# Reshaping a nanobody loop against Caerostris IF-2

A lone phenylalanine sits on a helix, the only aromatic side chain in a patch of aliphatic and acidic residues. That patch is our site on translation initiation factor IF-2 from Caerostris, and the binder is a nanobody. Every structure and outcome here is computed, reflecting how a model sees the interface rather than anything measured at the bench.

The target, possibly one domain of the protein: MSVSNIFKKRDLKTVAEELGLSIPASVTILELKDLIINSTVCKDDAEFVKEILATAVEERKQREELEKDEREKKFELEKKRLDNELELARIRAREIPSDLTETSNS

The starting nanobody: QVQLVESGGGSVQAGGSLRLSCAASGSVSSIKIMGWFRQAPGKEREGVAALRTDDGSTYYANSVKGRFTVSLDNAKNTVYLQMNSLKPEDTALYYCAAQRYSIRSVLVPRMYRYWGQGTQVTVSA

Predicted complex (target, then binder):
Amino acid sequence: MSVSNIFKKRDLKTVAEELGLSIPASVTILELKDLIINSTVCKDDAEFVKEILATAVEERKQREELEKDEREKKFELEKKRLDNELELARIRAREIPSDLTETSNS
Amino acid sequence: QVQLVESGGGSVQAGGSLRLSCAASGSVSSIKIMGWFRQAPGKEREGVAALRTDDGSTYYANSVKGRFTVSLDNAKNTVYLQMNSLKPEDTALYYCAAQRYSIRSVLVPRMYRYWGQGTQVTVSA
């Protein structure tokens, strides 16, 4: 697992704000990394800064997992709704005389 | 290194008052923030009050505003928490904490490096 692949720009922004660093209005992820790495706190106590970053990442991932679970629940409910509609359509189709049924090919 | 020792806890009836003390020793000149935290049984540790040592700014959790006062005696390197109008829900183990860096989230426990062992406050109905 790569450390650079587990955190996002907003995680770094959270850390920089916590440390009281001045963040430019237009800032890149690389500039945020440099700002944090060159801070007095990071030079003196890099482990503390790593703990703050880990917390920001963990809280974000927990929020994203909750949102994913909610999307999956909504998808499964809609799938069940559509399955029920398809079954009702099959039942209605059996009640229609076959000479009313159309078939087309493309 | 910083060591923190709390005192002043005890039992009191609702409506009563207590004053907690936290004596700091060791590298006390490096301390930028002093904070008070509490933990009730089965709950997470939460921020109660904090004070910045450079300008004396104070911060309070909403649940204690107007009832609790944090103060610092620089000569004794001691921070105090005056707790008035105590309620049963204030019952908790109270901790003193310190941080060497001027962080923004002064009422968040994980932002603090040095901790005391805690002093029990019990408020009966």
């Amino acid at each position: 697992m790569s450390v650079s692949n587990i955190f996002k720009k907003r995680d770094l922004k959270t850390v920089a704000e916590e440390l009281g660093l001045s963040i430019p209005a237009s800032v890149t992820i690389l500039e945020l990394k440099d700002l944090i790495i060159n801070s007095t706190v990071c030079k003196d106590d890099a482990e503390f800064v790593k703990e703050i970053l880990a917390t920001a990442v963990e809280e974000r991932k927990q929020r994203e997992e909750l949102e994913k679970d909610e999307r999956e629940k909504k998808f499964e409910l809609e799938k069940k709704r559509l399955d029920n509609e398809l079954e009702l359509a099959r039942i209605r189709a059996r009640e229609i005389p076959s000479d009313l049924t159309e078939t087309s090919n493309s | 290194q910083v060591q923190l020792v709390e005192s002043g806890g005890g039992s009191v009836q609702a409506g009563g008052s207590l004053r907690l003390s936290c004596a700091a020793s060791g590298s006390v000149s490096s301390i930028k923030i002093m904070g008070w935290f509490r933990q009730a049984p089965g709950k997470e540790r939460e921020g109660v009050a904090a004070l910045r040592t450079d300008d004396g700014s104070t911060y309070y959790a909403n649940s204690v505003k107007g009832r609790f006062t944090v103060s610092l005696d620089n000569a004794k390197n001691t921070v105090y928490l005056q707790m008035n109008s105590l309620k049963p829900e204030d019952t908790a183990l109270y901790y003193c904490a310190a941080q060497r860096y001027s962080i923004r989230s002064v009422l968040v426990p994980r932002m603090y490096r040095y901790w005391g062992q805690g002093t029990q406050v019990t408020v009966s109905a």

Numbering is sequential along each chain, not an antibody scheme. Residues 99 to 113 below are the binder's, all in its CDR3 loop, and lower numbers are the target's. The loop initially reaches from Glu18 across that phenylalanine, Phe48, to Asp44 and Asp45. Each mutant is built on and compared with the working design, the best one so far.

## Tyr101His

Q: Judge the Tyr101His mutant: does predicted binding drop?

A: No, it holds steady. Like tyrosine, histidine rests against the target's Val41, Asp44 and Asp45, and it adds a hydrogen bond to Asp44. Binder Arg100 gains a salt bridge to Asp44, while Arg110 loses its hydrogen bond to Thr55. These shifts may cancel, and the starting nanobody remains the working design.

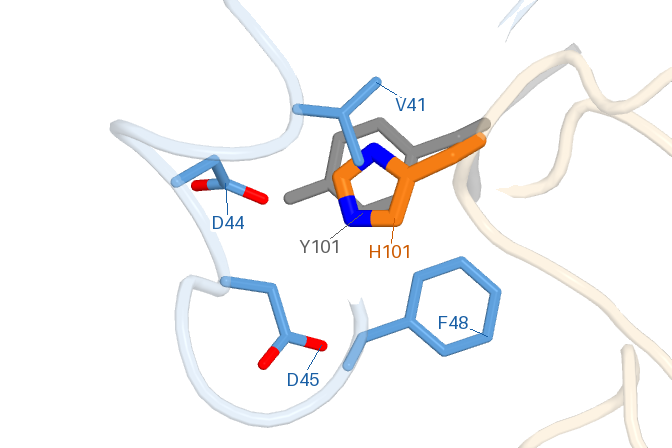
Tyr101His beside Val41, Asp44, Asp45 and Phe48, with the old side chain gray, the new one orange and target residues blue. The close-ups each come from a single predicted structure, whose polar contacts are dashed; only those that persist from model to model count as bonds in the text.

## Tyr101His and Ser105Ala

Q: Were the binder to carry Tyr101His and Ser105Ala, how would it fare?

A: It is predicted to bind better. Alanine gives up serine's side-chain hydrogen bond to the target's Glu18, instead nestling against it and bonding backbone to backbone. Binder Arg110 gains a salt bridge to Glu18, Met111 reaches Leu19 and Arg104 reaches Gly20, though Arg104 loses some Glu18 contact and Ile103 leaves Phe48.

Since Tyr101His alone is neutral, alanine seems to make the difference, perhaps by freeing Glu18 for Arg110. Both changes enter the working design.

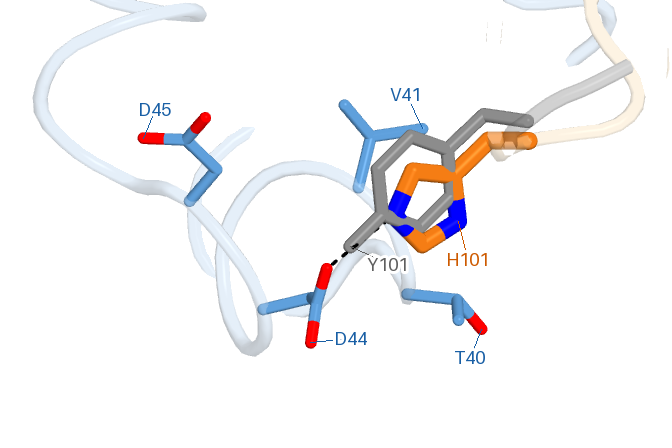
Tyr101His near the target's Thr40, Val41, Asp44 and Asp45.

## Val108His and Arg110Trp

Q: Could Val108His with Arg110Trp give a tighter hold?

A: No, a far looser hold is predicted, with no reliable placement of the binder. Val108 only grazes the target's Glu18, but Arg110 forms salt bridges with Glu18 and Glu59 and lies along Thr55 and Ala56. Tryptophan cannot supply that charge, a plausible cause, though the histidine may contribute.

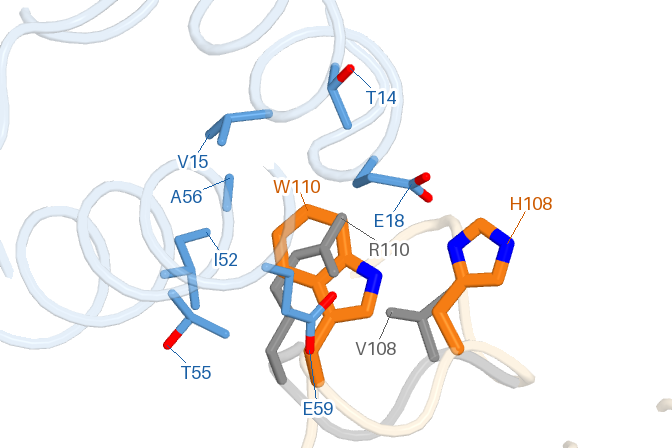
Arg110Trp and Val108His, with the target's Glu18, Thr55, Ala56 and Glu59.

## Gln99Ile and Met111Val

Q: Might Gln99Ile with Met111Val be expected to bind more poorly?

A: Yes, poorer binding is expected. Isoleucine touches the target's Phe48 just as glutamine does. Methionine spans Glu18, Leu19 and Ile52, whereas the shorter, branched valine reaches only Ile52. Lost reach is the visible suspect, but neither change is tested alone.

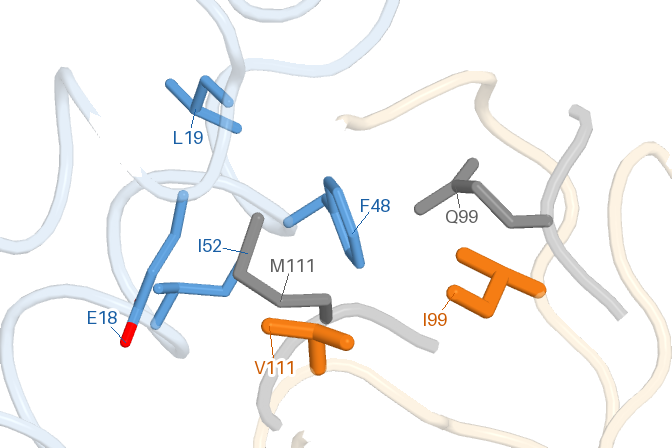
Met111Val and Gln99Ile, with the target's Glu18, Leu19, Phe48 and Ile52.

## Arg100Phe and Tyr112Val

Q: Judge Arg100Phe with Tyr112Val: does predicted binding drop?

A: Yes, steeply, and the model cannot settle on a pose. In the working design, Arg100 has no consistent target contact and Tyr112 merely brushes Phe48, so contacts do not explain the loss. Removing a positive charge near an acidic surface could matter, as could an altered loop shape.

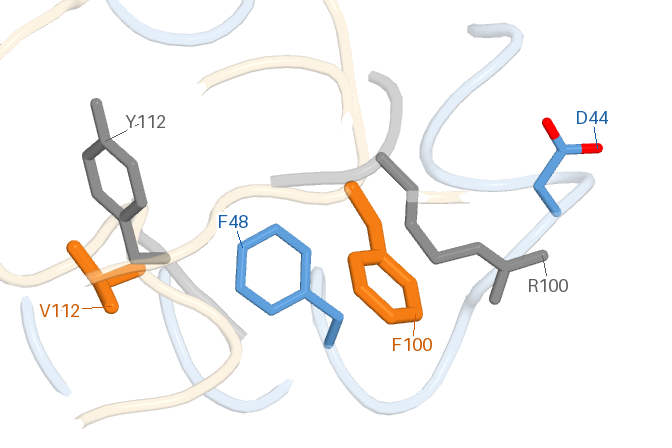
Arg100Phe and Tyr112Val, with the target's Asp44 and Phe48.

## Tyr112Phe

Q: How would the binder fare with Tyr112Phe alone?

A: Better, by prediction. The change removes only a hydroxyl, and either ring just skims the target's Phe48. The contacts offer no explanation, although a less polar side chain might help the loop settle. Phe112 joins the working design.

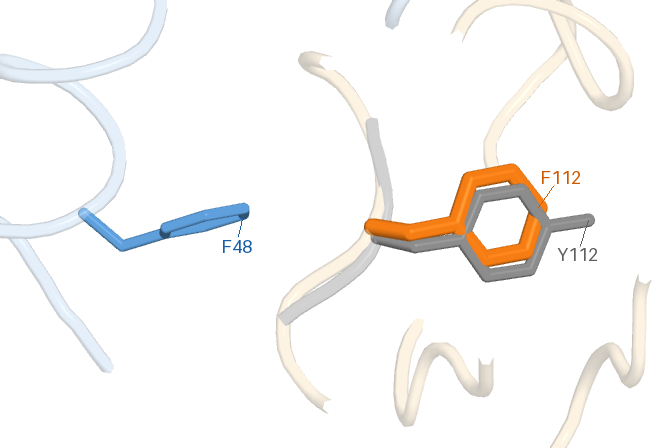
Tyr112Phe near the target's Phe48.

## Arg110Phe

Q: Could Arg110Phe tighten the binder's hold?

A: No, the predicted hold is much looser. Phenylalanine still fits against the target, touching Glu18, Ile52, Thr55 and Glu59, but arginine's salt bridges to the glutamates are gone. This isolated change suggests that filling the space is not enough: between acidic side chains, a neutral ring is a poor substitute for positive charge.

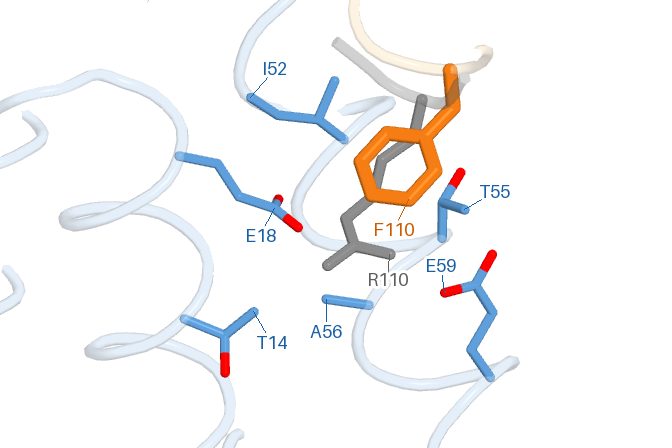
Arg110Phe among the target's Glu18, Ile52, Thr55 and Glu59.

## Met111Gln and Arg113Leu

Q: Might Met111Gln with Arg113Leu bind more poorly?

A: Yes, far poorer binding is expected, and no dependable pose emerges. Glutamine brings a polar amide where methionine meets the target's hydrophobic Leu19 and Ile52. Leucine removes an arginine that lies against Phe48 and forms a salt bridge with Asp45. Either mismatch could be responsible.

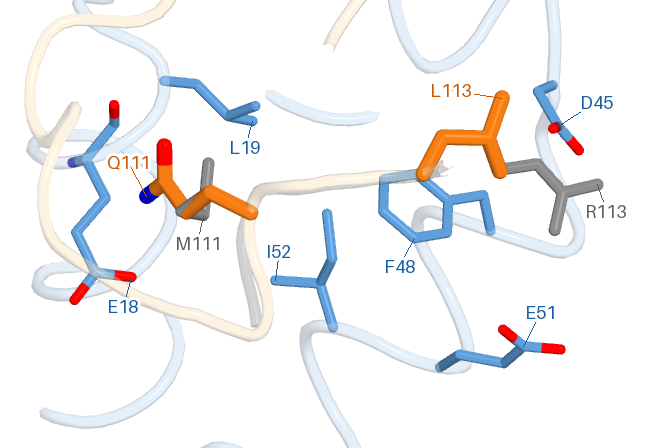
Met111Gln and Arg113Leu laid onto the earlier pose, with the target's Leu19, Asp45, Phe48 and Ile52.

## Arg110Phe and Phe112Val

Q: Judge Arg110Phe with Phe112Val: does predicted binding fall?

A: Yes, it falls sharply, leaving the binder's position uncertain. The mutant again lacks the charge that pairs with the target's Glu18 and Glu59. Because Arg110Phe is already very costly alone, we learn little about valine at 112, a position with only marginal Phe48 contact.

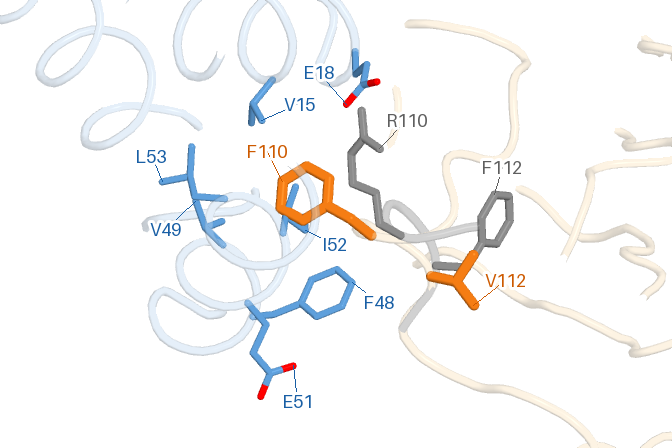
Arg110Phe and Phe112Val laid onto the earlier pose, with the target's Glu18, Phe48 and Ile52.

## Ala105Arg and Met111Trp

Q: Were the binder to carry Ala105Arg and Met111Trp, how would it compare?

A: It is predicted to bind worse, despite attractive new contacts. Arg105 forms salt bridges with the target's Glu18 and Glu59. Trp111 hydrogen-bonds to Glu18 and touches Phe48, Ile52 and Thr55, but lacks methionine's contact with Leu19.

The whole pose shifts: binder His101 trades Asp44 for Asp45, Ile103 leaves Leu19, and Arg104 leaves Gly20. The added bulk may push the loop out of a better fit.

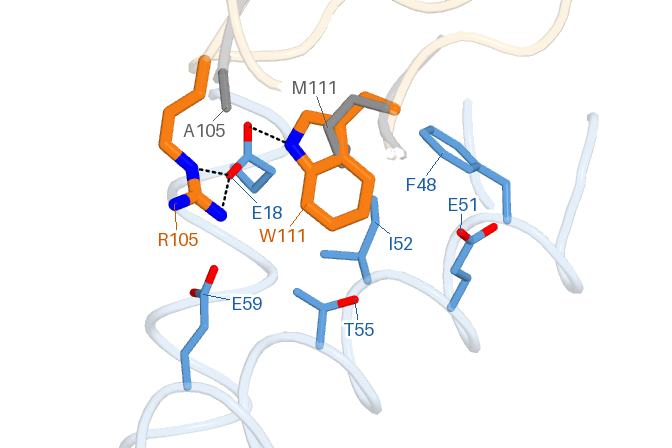
Met111Trp and Ala105Arg with the old binder laid onto the new pose, near the target's Glu18, Phe48, Ile52 and Glu59.

## Ile103Leu and Arg113Tyr

Q: Could Ile103Leu with Arg113Tyr strengthen the hold?

A: No, the computed hold is far weaker. Isoleucine touches the target's Leu19, while leucine meets Val41 and Phe48 instead. Tyr113 stays against Phe48 but offers Asp45 a neutral hydrogen bond in place of a salt bridge. Binder Arg100 now pairs with Asp45, and His101 swaps Asp44 for Phe48. Both the lost charge and the rearrangement may contribute.

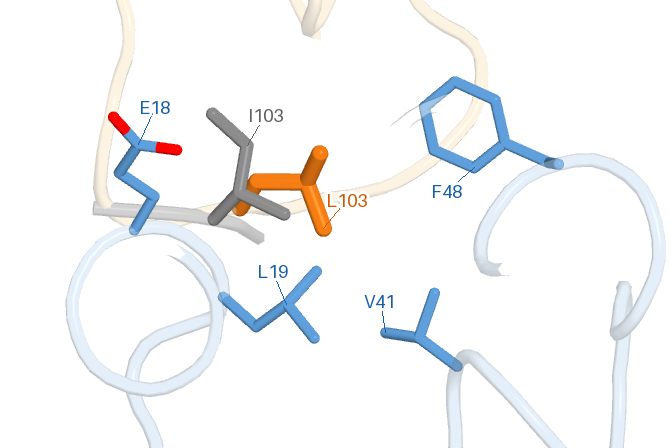
Ile103Leu among the target's Glu18, Leu19, Val41 and Phe48.

## Ser102Asp and Phe112Leu

Q: Might Ser102Asp with Phe112Leu be expected to bind more poorly?

A: No, the prediction is better binding. Before and after, position 102 hardly reaches the target's Leu19 and position 112 hardly reaches Phe48. Binder Ile103 even loses its Leu19 contact, so the contacts do not account for the gain. An effect on loop shape is possible, but neither change can be credited alone. Both enter the working design.

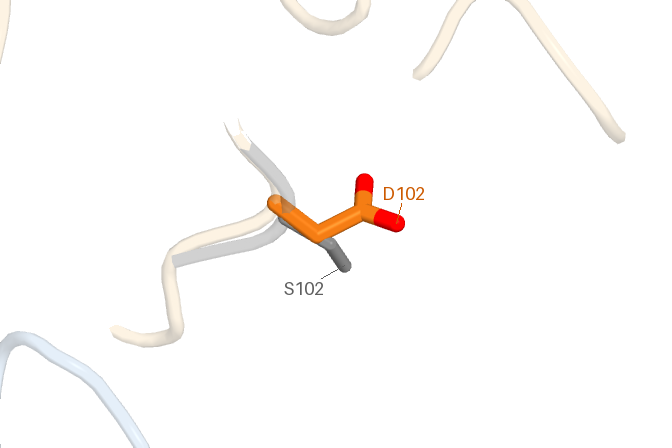
Ser102Asp, with no target residue close enough to be drawn.

## Arg110Pro and Arg113Asn

Q: Judge Arg110Pro with Arg113Asn: does modelled binding drop?

A: Yes, heavily, and no trustworthy pose is found. Neither replacement can reproduce the salt bridges from Arg110 to the target's Glu18 and Glu59, or from Arg113 to Asp45. Proline also constrains the backbone, so charge and loop shape may both suffer.

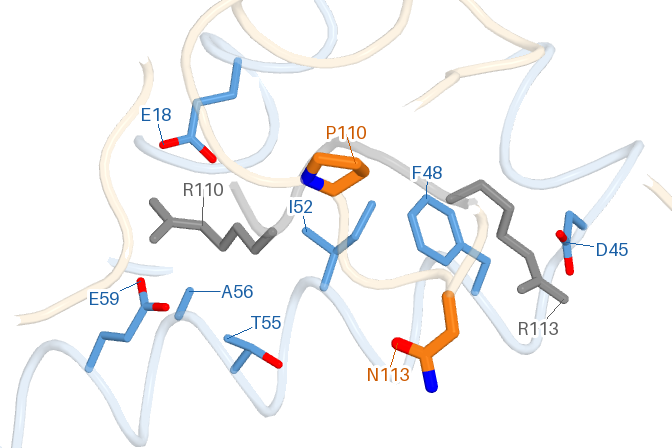
Arg110Pro and Arg113Asn laid onto the earlier pose, with the target's Glu18, Asp45, Phe48 and Glu59.

## Arg100His and Ala105Ile

Q: How would the binder fare carrying Arg100His and Ala105Ile?

A: Worse, according to the prediction. In the current working design, Arg100 forms a salt bridge with the target's Asp44, and His101 hydrogen-bonds to it. The shorter, mostly neutral His100 makes no lasting contact, and His101's bond also disappears. Ile105 keeps alanine's contacts with Glu18, which points toward the losses at Asp44 without clearing isoleucine.

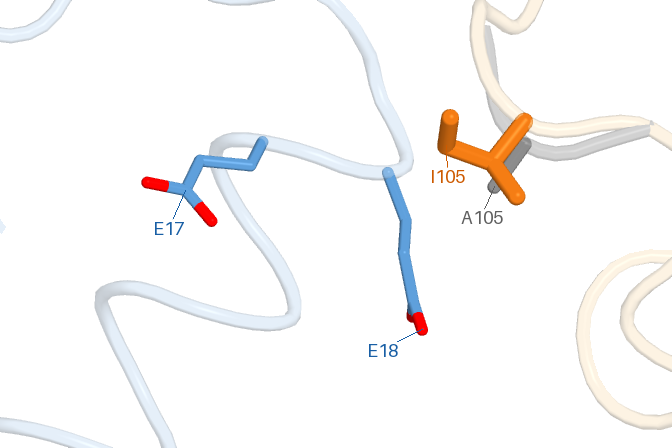
Ala105Ile beside the target's Glu17 and Glu18.

## His101Arg and Arg104Ser

Q: Could His101Arg with Arg104Ser give a firmer grip?

A: No, a much looser grip is predicted. Arg101 stays against the target's Val41 and Asp44, turning histidine's hydrogen bond into a salt bridge. Ser104 keeps the backbone bond to Glu18 but loses arginine's contact with Gly20. These modest differences do not readily explain so large a loss, though they caution against assuming a new salt bridge will help.

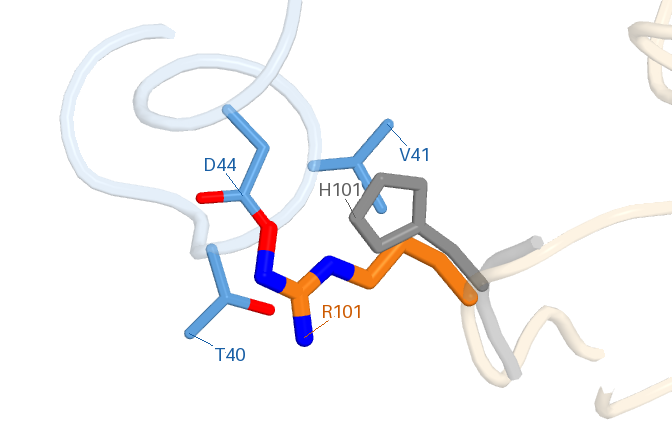
His101Arg beside the target's Thr40, Val41 and Asp44.

## Ala105His and Met111Asn

Q: Might Ala105His with Met111Asn bind more poorly?

A: Yes, much poorer binding is expected. Both new side chains hydrogen-bond to the target's Glu18, but asparagine loses methionine's contacts with Leu19 and Ile52. Binder Arg104 also leaves Gly20, and Arg110 leaves Ala56. The added polar bonds seem poor compensation for hydrophobic contact, though the changes cannot be separated.

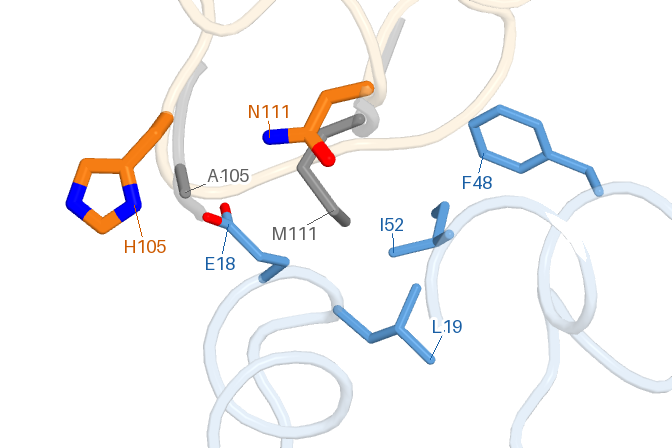
Met111Asn and Ala105His, with the target's Glu18, Leu19, Phe48 and Ile52.

## The resulting design

The best design overall is the Ser102Asp and Phe112Leu mutant. Relative to the start, it carries Tyr101His, Ser102Asp, Ser105Ala and Tyr112Leu. It is predicted to bind far better than the starting nanobody, with a confidently modelled interface.

Its sequence: QVQLVESGGGSVQAGGSLRLSCAASGSVSSIKIMGWFRQAPGKEREGVAALRTDDGSTYYANSVKGRFTVSLDNAKNTVYLQMNSLKPEDTALYYCAAQRHDIRAVLVPRMLRYWGQGTQVTVSA

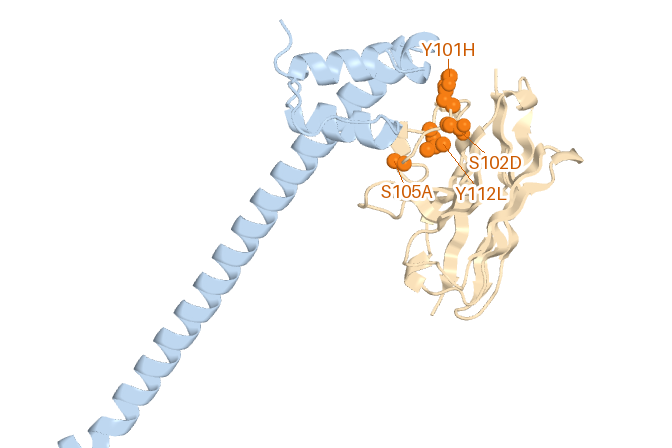
The whole final complex, with the target pale blue, the binder pale orange and side chains that differ from the start as orange spheres.

## What this target wants

The predictions favor positive charges placed against the target's acids. The clearest case is binder Arg110, between Glu18 and Glu59. With support only from paired changes, they also favor Arg113 against Asp45 and Phe48, and Arg100 beside Asp44, where His101 adds a hydrogen bond and touches Val41.

Around the target's Glu18, the favored arrangement is backbone hydrogen bonding from Arg104 and a small Ala105, with Arg104 also resting on Gly20. Position 111 appears to suit a long, flexible, hydrophobic methionine reaching Leu19 and Ile52. At the fringe, the predictions prefer phenylalanine to tyrosine at 112, and Leu112 together with Asp102 over that, for reasons the contacts do not reveal.

Above all, the predictions argue against removing the charge at 110. More tentatively, they disfavor neutral replacements at 100, 104 and 113, bulk at 105, and short, polar or oversized side chains at 111, even when these add hydrogen bonds.